# Nanobody variants against a YD repeat-containing protein

The nanobody covered a broad surface of a YD repeat-containing protein from Gammaproteobacteria: a run of strands bearing aromatic and aliphatic side chains, together with neighbouring loops and several charged residues.

Target sequence: MTDERGIRYATWAYDDQGRAISSEHAGGAEKVTVAYNADGSSTVTNALGKRTTYRFQTIQGVRRITAIEGEPSANCPNSNATFTYDDRGLVKTRTDNKGHVTTFDYNERGLEVSRTEAFGTPQARTVTTTWHPMLFLPLTVTEPDRITTYRYDDQGRQLSQSVSQR

Starting nanobody: QVQLVESGGGMVQPGGSLRLSCAASGFLGIFSGLSWVRRAPGKGPEWVSTILWFFGDTDYADSVKGRFTISRDNAKNTLYLQMNSLKPEDTALYYCAKMMELFPRQFEYWGQGTQVTVSS

All structures and outcomes below were computed, and none was confirmed by experiment. Numbering is sequential along each chain and follows no antibody scheme. Each round began from the incumbent, the best design up to that point.

## Round 1: R to Q at position 105

The variant with R to Q at position 105 underperformed the starting design in predicted binding. In CDR3, R105 had rested against target L90. The variant could not be placed reliably, so its contacts offered no explanation.

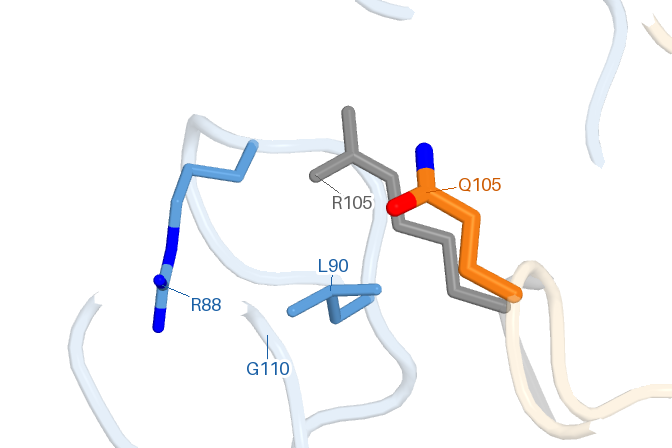
R to Q at position 105, with the old side chain gray, the new one orange, and target R88, L90 and G110 blue. Here and below, any dashes link polar atoms that lie close in one sampled model; the discussion ignores those that don't recur across predictions.

## Round 2: F to I at position 31

A quick pass on F to I at position 31 showed a large gain in predicted binding, and the variant became the incumbent. In CDR1, F31 had touched target V44, Y54 and I65, and I31 kept the latter two. Binder I30 and F55 newly reached target Y54, and F55 also met target S42. The smaller hydrophobic side chain probably let these other residues settle onto the strands.

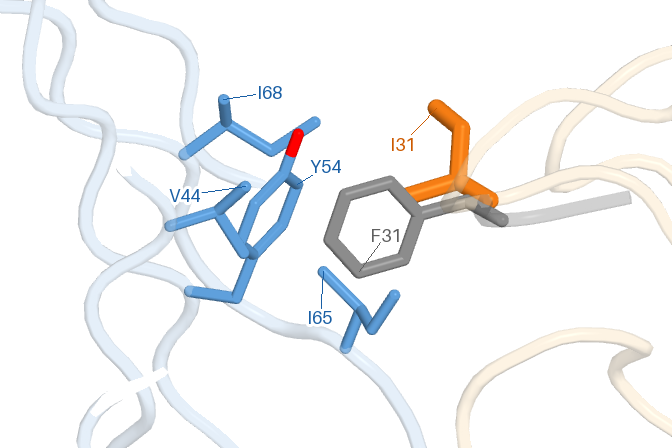
F to I at position 31, with target V44, Y54, I65 and I68.

## Round 3: R to K at position 105, F to Y at position 107

Had R to K at position 105 and F to Y at position 107 been adopted, the predicted hold on the target would have been weaker. In the incumbent, R105 lay against target L90 and G110 and hydrogen-bonded to the backbone of target R88, despite their like charges. K105 only grazed target G110 and L111, while Y107 kept the contact with target F136. Losing arginine's hydrogen bond was a plausible cause, but neither change was tested alone.

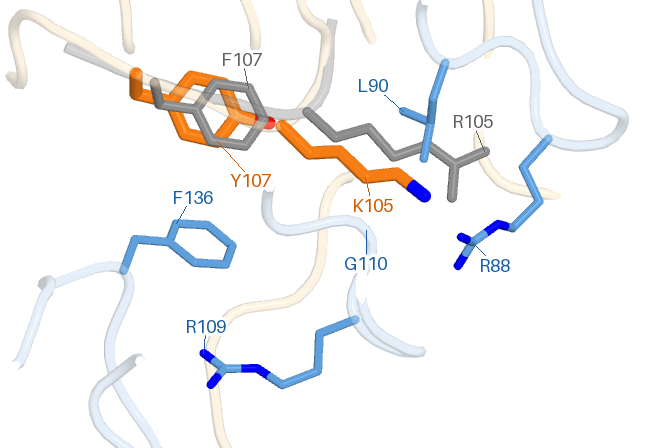
R to K at position 105 and F to Y at position 107, with target R88, L90, G110 and F136.

## Round 4: L to M at position 102

L to M at position 102 yielded a tighter predicted binder and was carried forward. This CDR3 residue touched target I65 and F83 both before and after, and binder R39 regained a hydrogen bond to the backbone of target M134. The flexible, unbranched methionine may have fitted the same hydrophobic patch more comfortably.

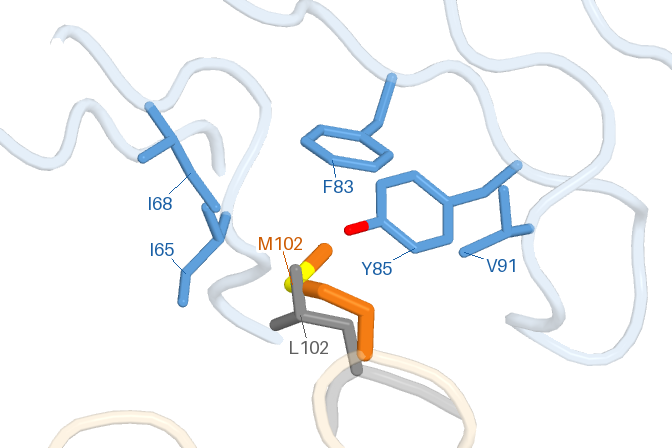
L to M at position 102, with target I65, I68, F83, Y85 and V91.

## Round 5: R to Y at position 105

The binder with R to Y at position 105 was a far weaker predicted hit than the incumbent. Y105 still met target L90 but lost target G110 and the bond to the target R88 backbone. Binder I30 also left target Y54, and binder P45 left target L135. A ring apparently could not replace the reach and hydrogen bonding of arginine.

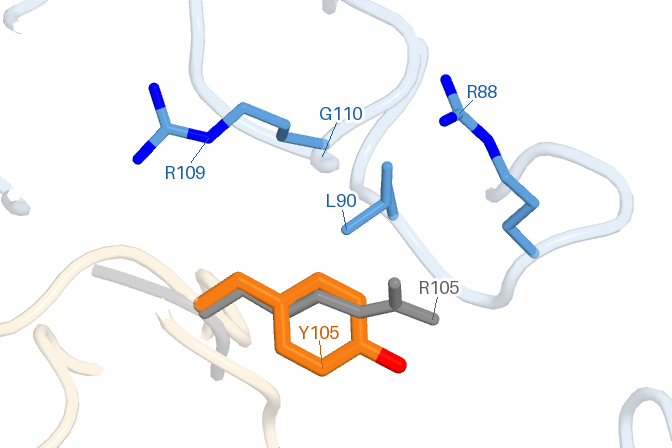
R to Y at position 105, with target R88, L90, R109 and G110.

## Round 6: F to V at position 54

F to V at position 54 was logged with predicted affinity maintained, and the incumbent stayed. In CDR2, F54 had spanned target W12, A20, V32 and V34, whereas V54 reached only W12. Binder N74 moved from packing against target W12 to target Y14. The ring's wider coverage therefore seemed dispensable.

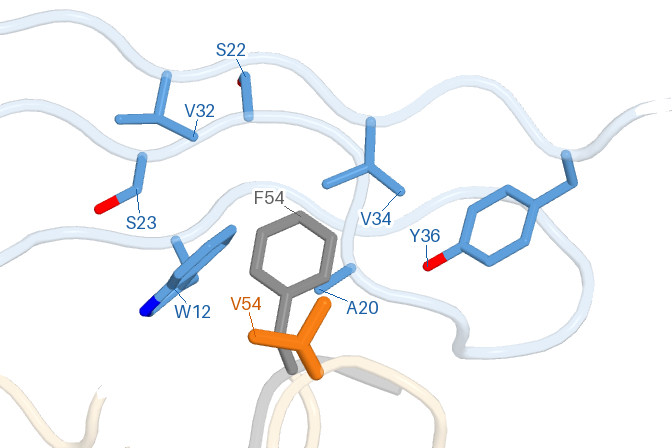
F to V at position 54, with target W12, A20, V32 and V34.

## Round 7: M to K at position 100

The variant with M to K at position 100 paralleled the incumbent in predicted binding and was not kept. Neither side chain made a lasting contact with the target. Binder R39 lost its bond to the backbone of target M134 at no evident cost.

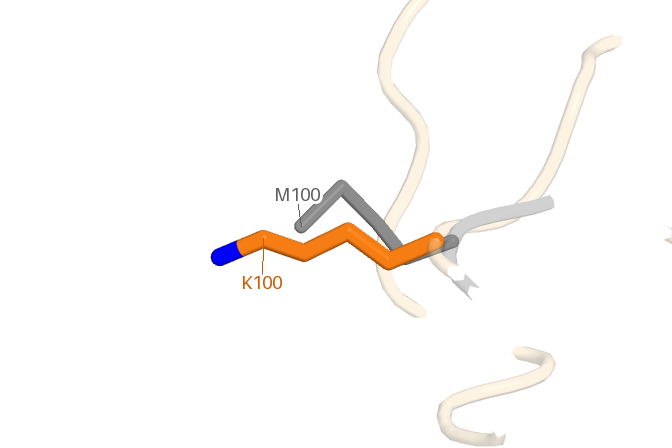
M to K at position 100, with no target residue near enough to draw.

## Round 8: M to H at position 102, Q to H at position 106

On a quick pass, M to H at position 102 with Q to H at position 106 hurt predicted binding. Neither histidine engaged the target steadily, so the packing of M102 against target I65 and F83 disappeared along with the hydrogen bond from Q106 to target E112. Binder R105 also lost target G110, although binder W53 gained target W12. Histidine may have been too polar at position 102, but the paired changes left the cause open.

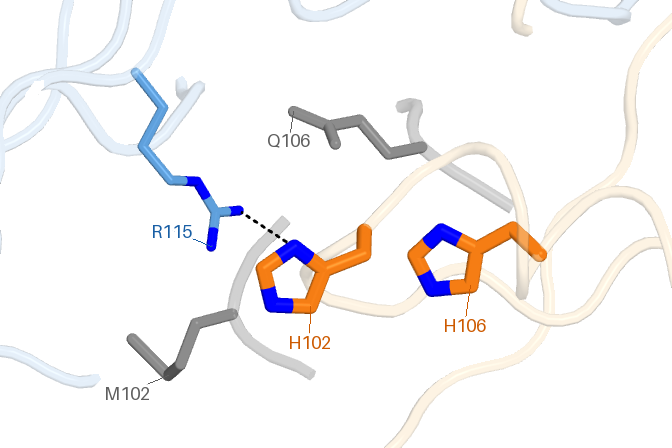
M to H at position 102 and Q to H at position 106, with target R115 and the old binder laid onto the new pose.

## Round 9: F to Y at position 55

With F to Y at position 55, the target was predicted to be held far more weakly. In CDR2, F55 had sat against target Y36, S42, Y54 and F56. Y55 hydrogen-bonded to S42 and touched target Y36, F56 and R63 in a shifted pose. Binder I31 traded target Y54 for F56 and binder L52 gained contacts, but binder D59 lost its salt bridge to target R64 and binder R39 its hydrogen bond. Accommodating one hydroxyl seemed to cost more across the interface than the new bond returned.

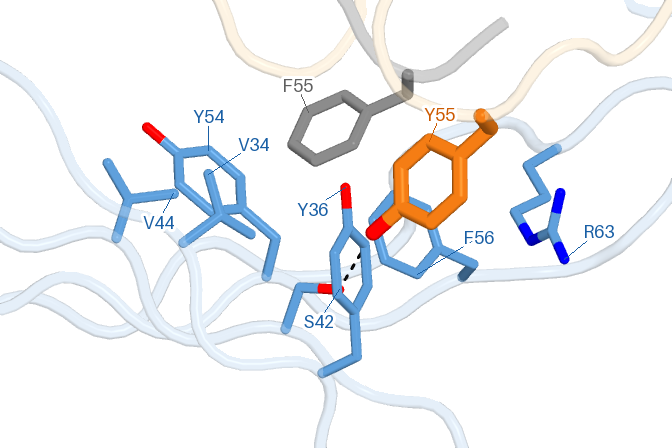
F to Y at position 55, with target Y36, S42, Y54, F56 and R63.

## Round 10: F to Q at position 103, Q to N at position 106

F to Q at position 103 and Q to N at position 106 yielded a binder predicted to be equivalent to the incumbent, which was retained. Q103 exchanged packing against target V91 and F104 for a hydrogen bond to target R115. The shorter N106 lost the bond to target E112, while binder P104 gained target L90. Gains and losses may have cancelled.

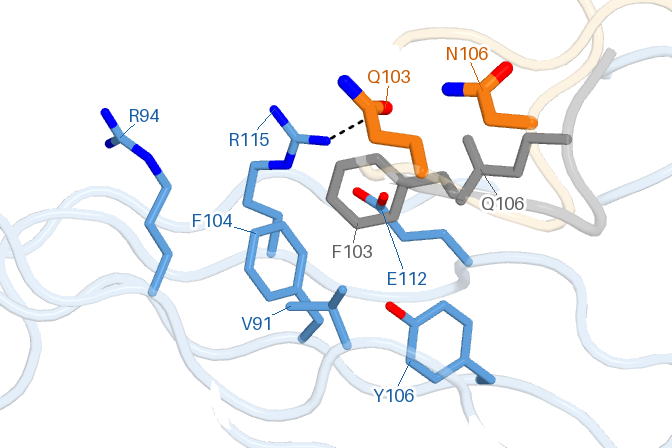
F to Q at position 103 and Q to N at position 106, with target V91, F104, E112 and R115.

## Round 11: M to W at position 102

The binder with M to W at position 102 was a weaker computed hit than the incumbent. W102 kept target F83 but touched target I68 in place of I65. Binder I30 came away from target V44 and Y54, and binder R105 from target G110, suggesting that the bulky indole disturbed the surrounding fit.

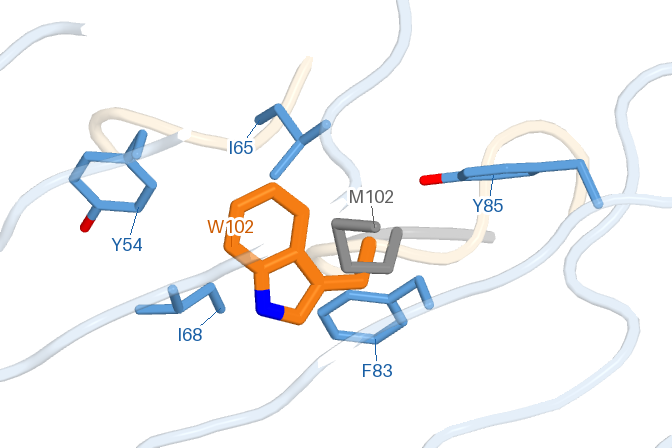
M to W at position 102, with target Y54, I65, I68 and F83.

## Round 12: D to M at position 59

D to M at position 59 was logged with predicted affinity greatly worsened. In CDR2, D59 had touched target V62 and formed a salt bridge with target R64. M59 lay against both but carried no charge. With other contacts unchanged, the missing charge pair was the likely cause.

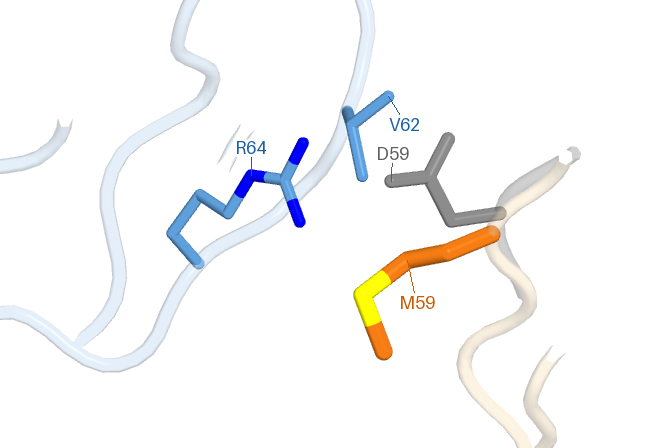
D to M at position 59, with target V62 and R64.

## Round 13: F to M at position 54

The variant with F to M at position 54 roughly matched the incumbent in modelled binding and was set aside. M54 held target W12 and V34 while giving up A20 and V32. Binder F55 gained target V44, and binder Q106 bonded to the backbone of target E112. As with valine, a nonaromatic hydrophobic residue appeared sufficient.

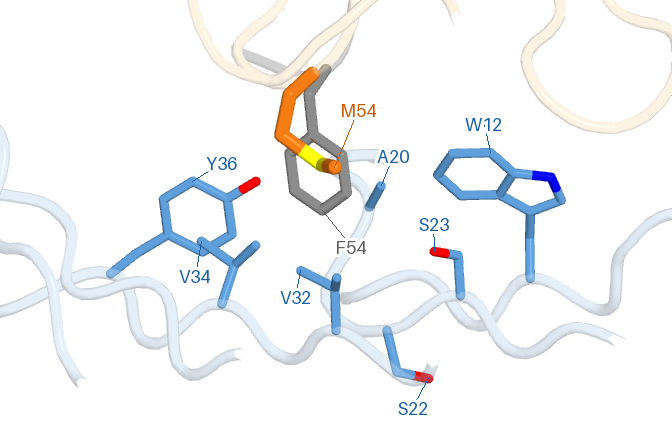
F to M at position 54, with target W12, A20, V32 and V34.

## Round 14: F to I at position 55

A quick pass on F to I at position 55 showed a large loss of predicted binding. No dependable pose emerged to compare with the seat of F55 on target Y36, S42, Y54 and F56. Taken with the tyrosine result, this suggested a preference for a flat ring without a polar tip.

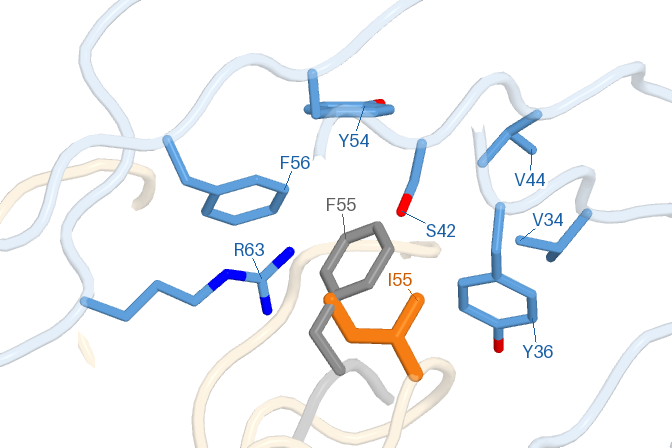
F to I at position 55, with target Y36, S42, Y54 and F56.

## Round 15: F to R at position 54

Had F to R at position 54 been adopted, the expected hold on the target would have been far weaker. The nanobody took a different pose, in which R54 found no stable partner. The nonpolar patch around target W12 had accepted valine and methionine, so the cost of burying a charge was a likely explanation.

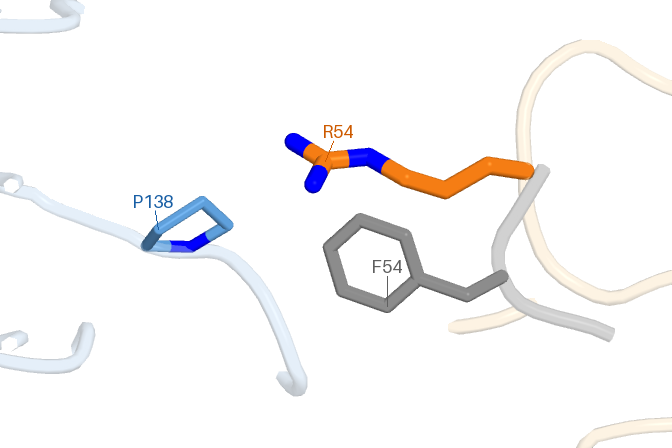
F to R at position 54, with target P138 and the old binder laid onto the new pose.

## Round 16: T to Q at position 58

T to Q at position 58 yielded an equivalent predicted binder, leaving the incumbent in place. Both side chains merely brushed target V62, consistent with a peripheral position.

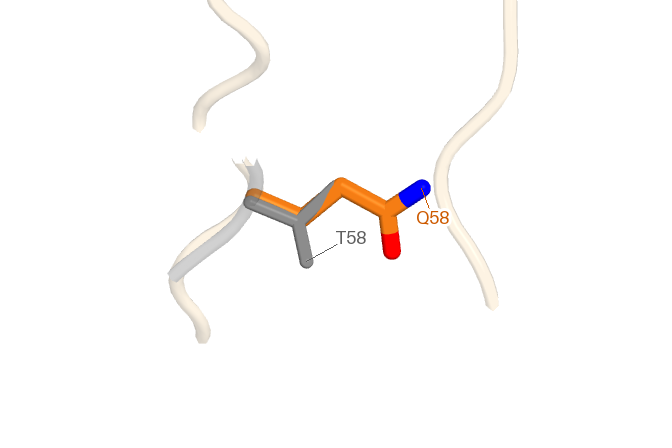
T to Q at position 58, with no target residue near enough to draw.

## Round 17: M to K at position 100, F to P at position 107

The binder with M to K at position 100 and F to P at position 107 was a stronger predicted hit and became the incumbent. P107 kept the contact with target F136, while K100 came near the like charge of target R115. Binder F103 traded target V91 for Y106. Binder Q106 gained target L111 and moved its hydrogen bond to the backbone of target E112, and binder P45 lost target L135. Since the lysine alone had been neutral in round 7, proline probably drove the gain by reshaping CDR3, though the two may have cooperated.

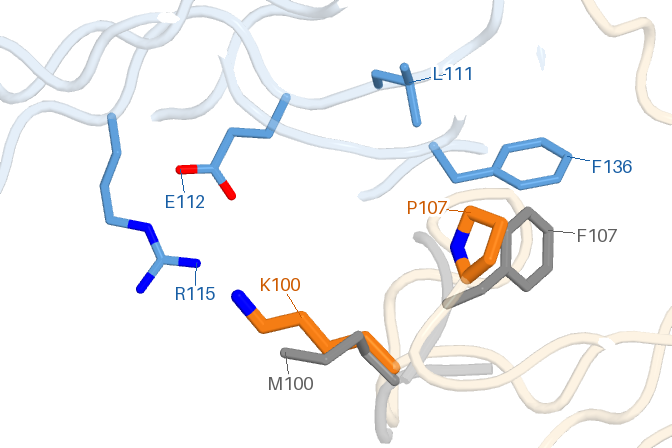
M to K at position 100 and F to P at position 107, with target L111, E112, R115 and F136.

## The final design

The best design was that of round 17, carrying I31, K100, M102 and P107. Its predicted binding was far better than that of the start, and its interface was modelled with confidence.

Final nanobody: QVQLVESGGGMVQPGGSLRLSCAASGFLGIISGLSWVRRAPGKGPEWVSTILWFFGDTDYADSVKGRFTISRDNAKNTLYLQMNSLKPEDTALYYCAKMKEMFPRQPEYWGQGTQVTVSS

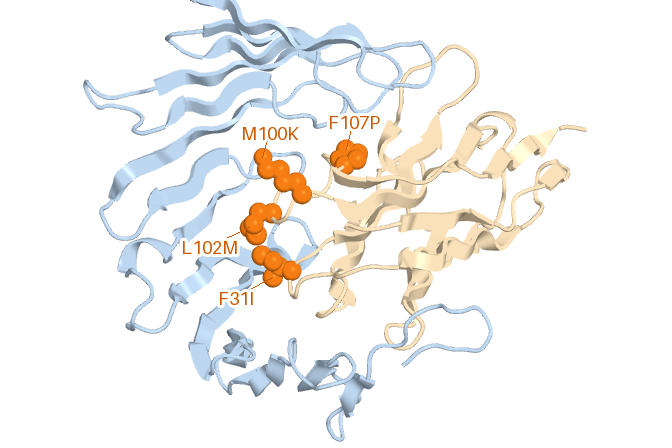
The final complex, with the target pale blue, the binder pale orange and side chains that differ from the start as orange spheres.

## What this target wants from a binder

On the target's strands, the predictions favored hydrophobic side chains of well-matched size: isoleucine at binder position 31 against target Y54 and I65, methionine at 102 against target I65 and F83, and phenylalanine at 55 against target Y36 and F56. Binder position 54, beside target W12, accepted phenylalanine, valine or methionine.

Among polar contacts, they favored binder D59 paired with target R64, and binder R105 reaching the backbone of target R88. Proline at binder position 107, tested only alongside K100, was preferred against target F136. Binder framework residues V37, P45 and W110 also covered that ring but were never varied.

The predictions argued against arginine at binder position 54, tyrosine or isoleucine at 55, removing the charge at 59, tryptophan at 102, and every replacement tried for R105.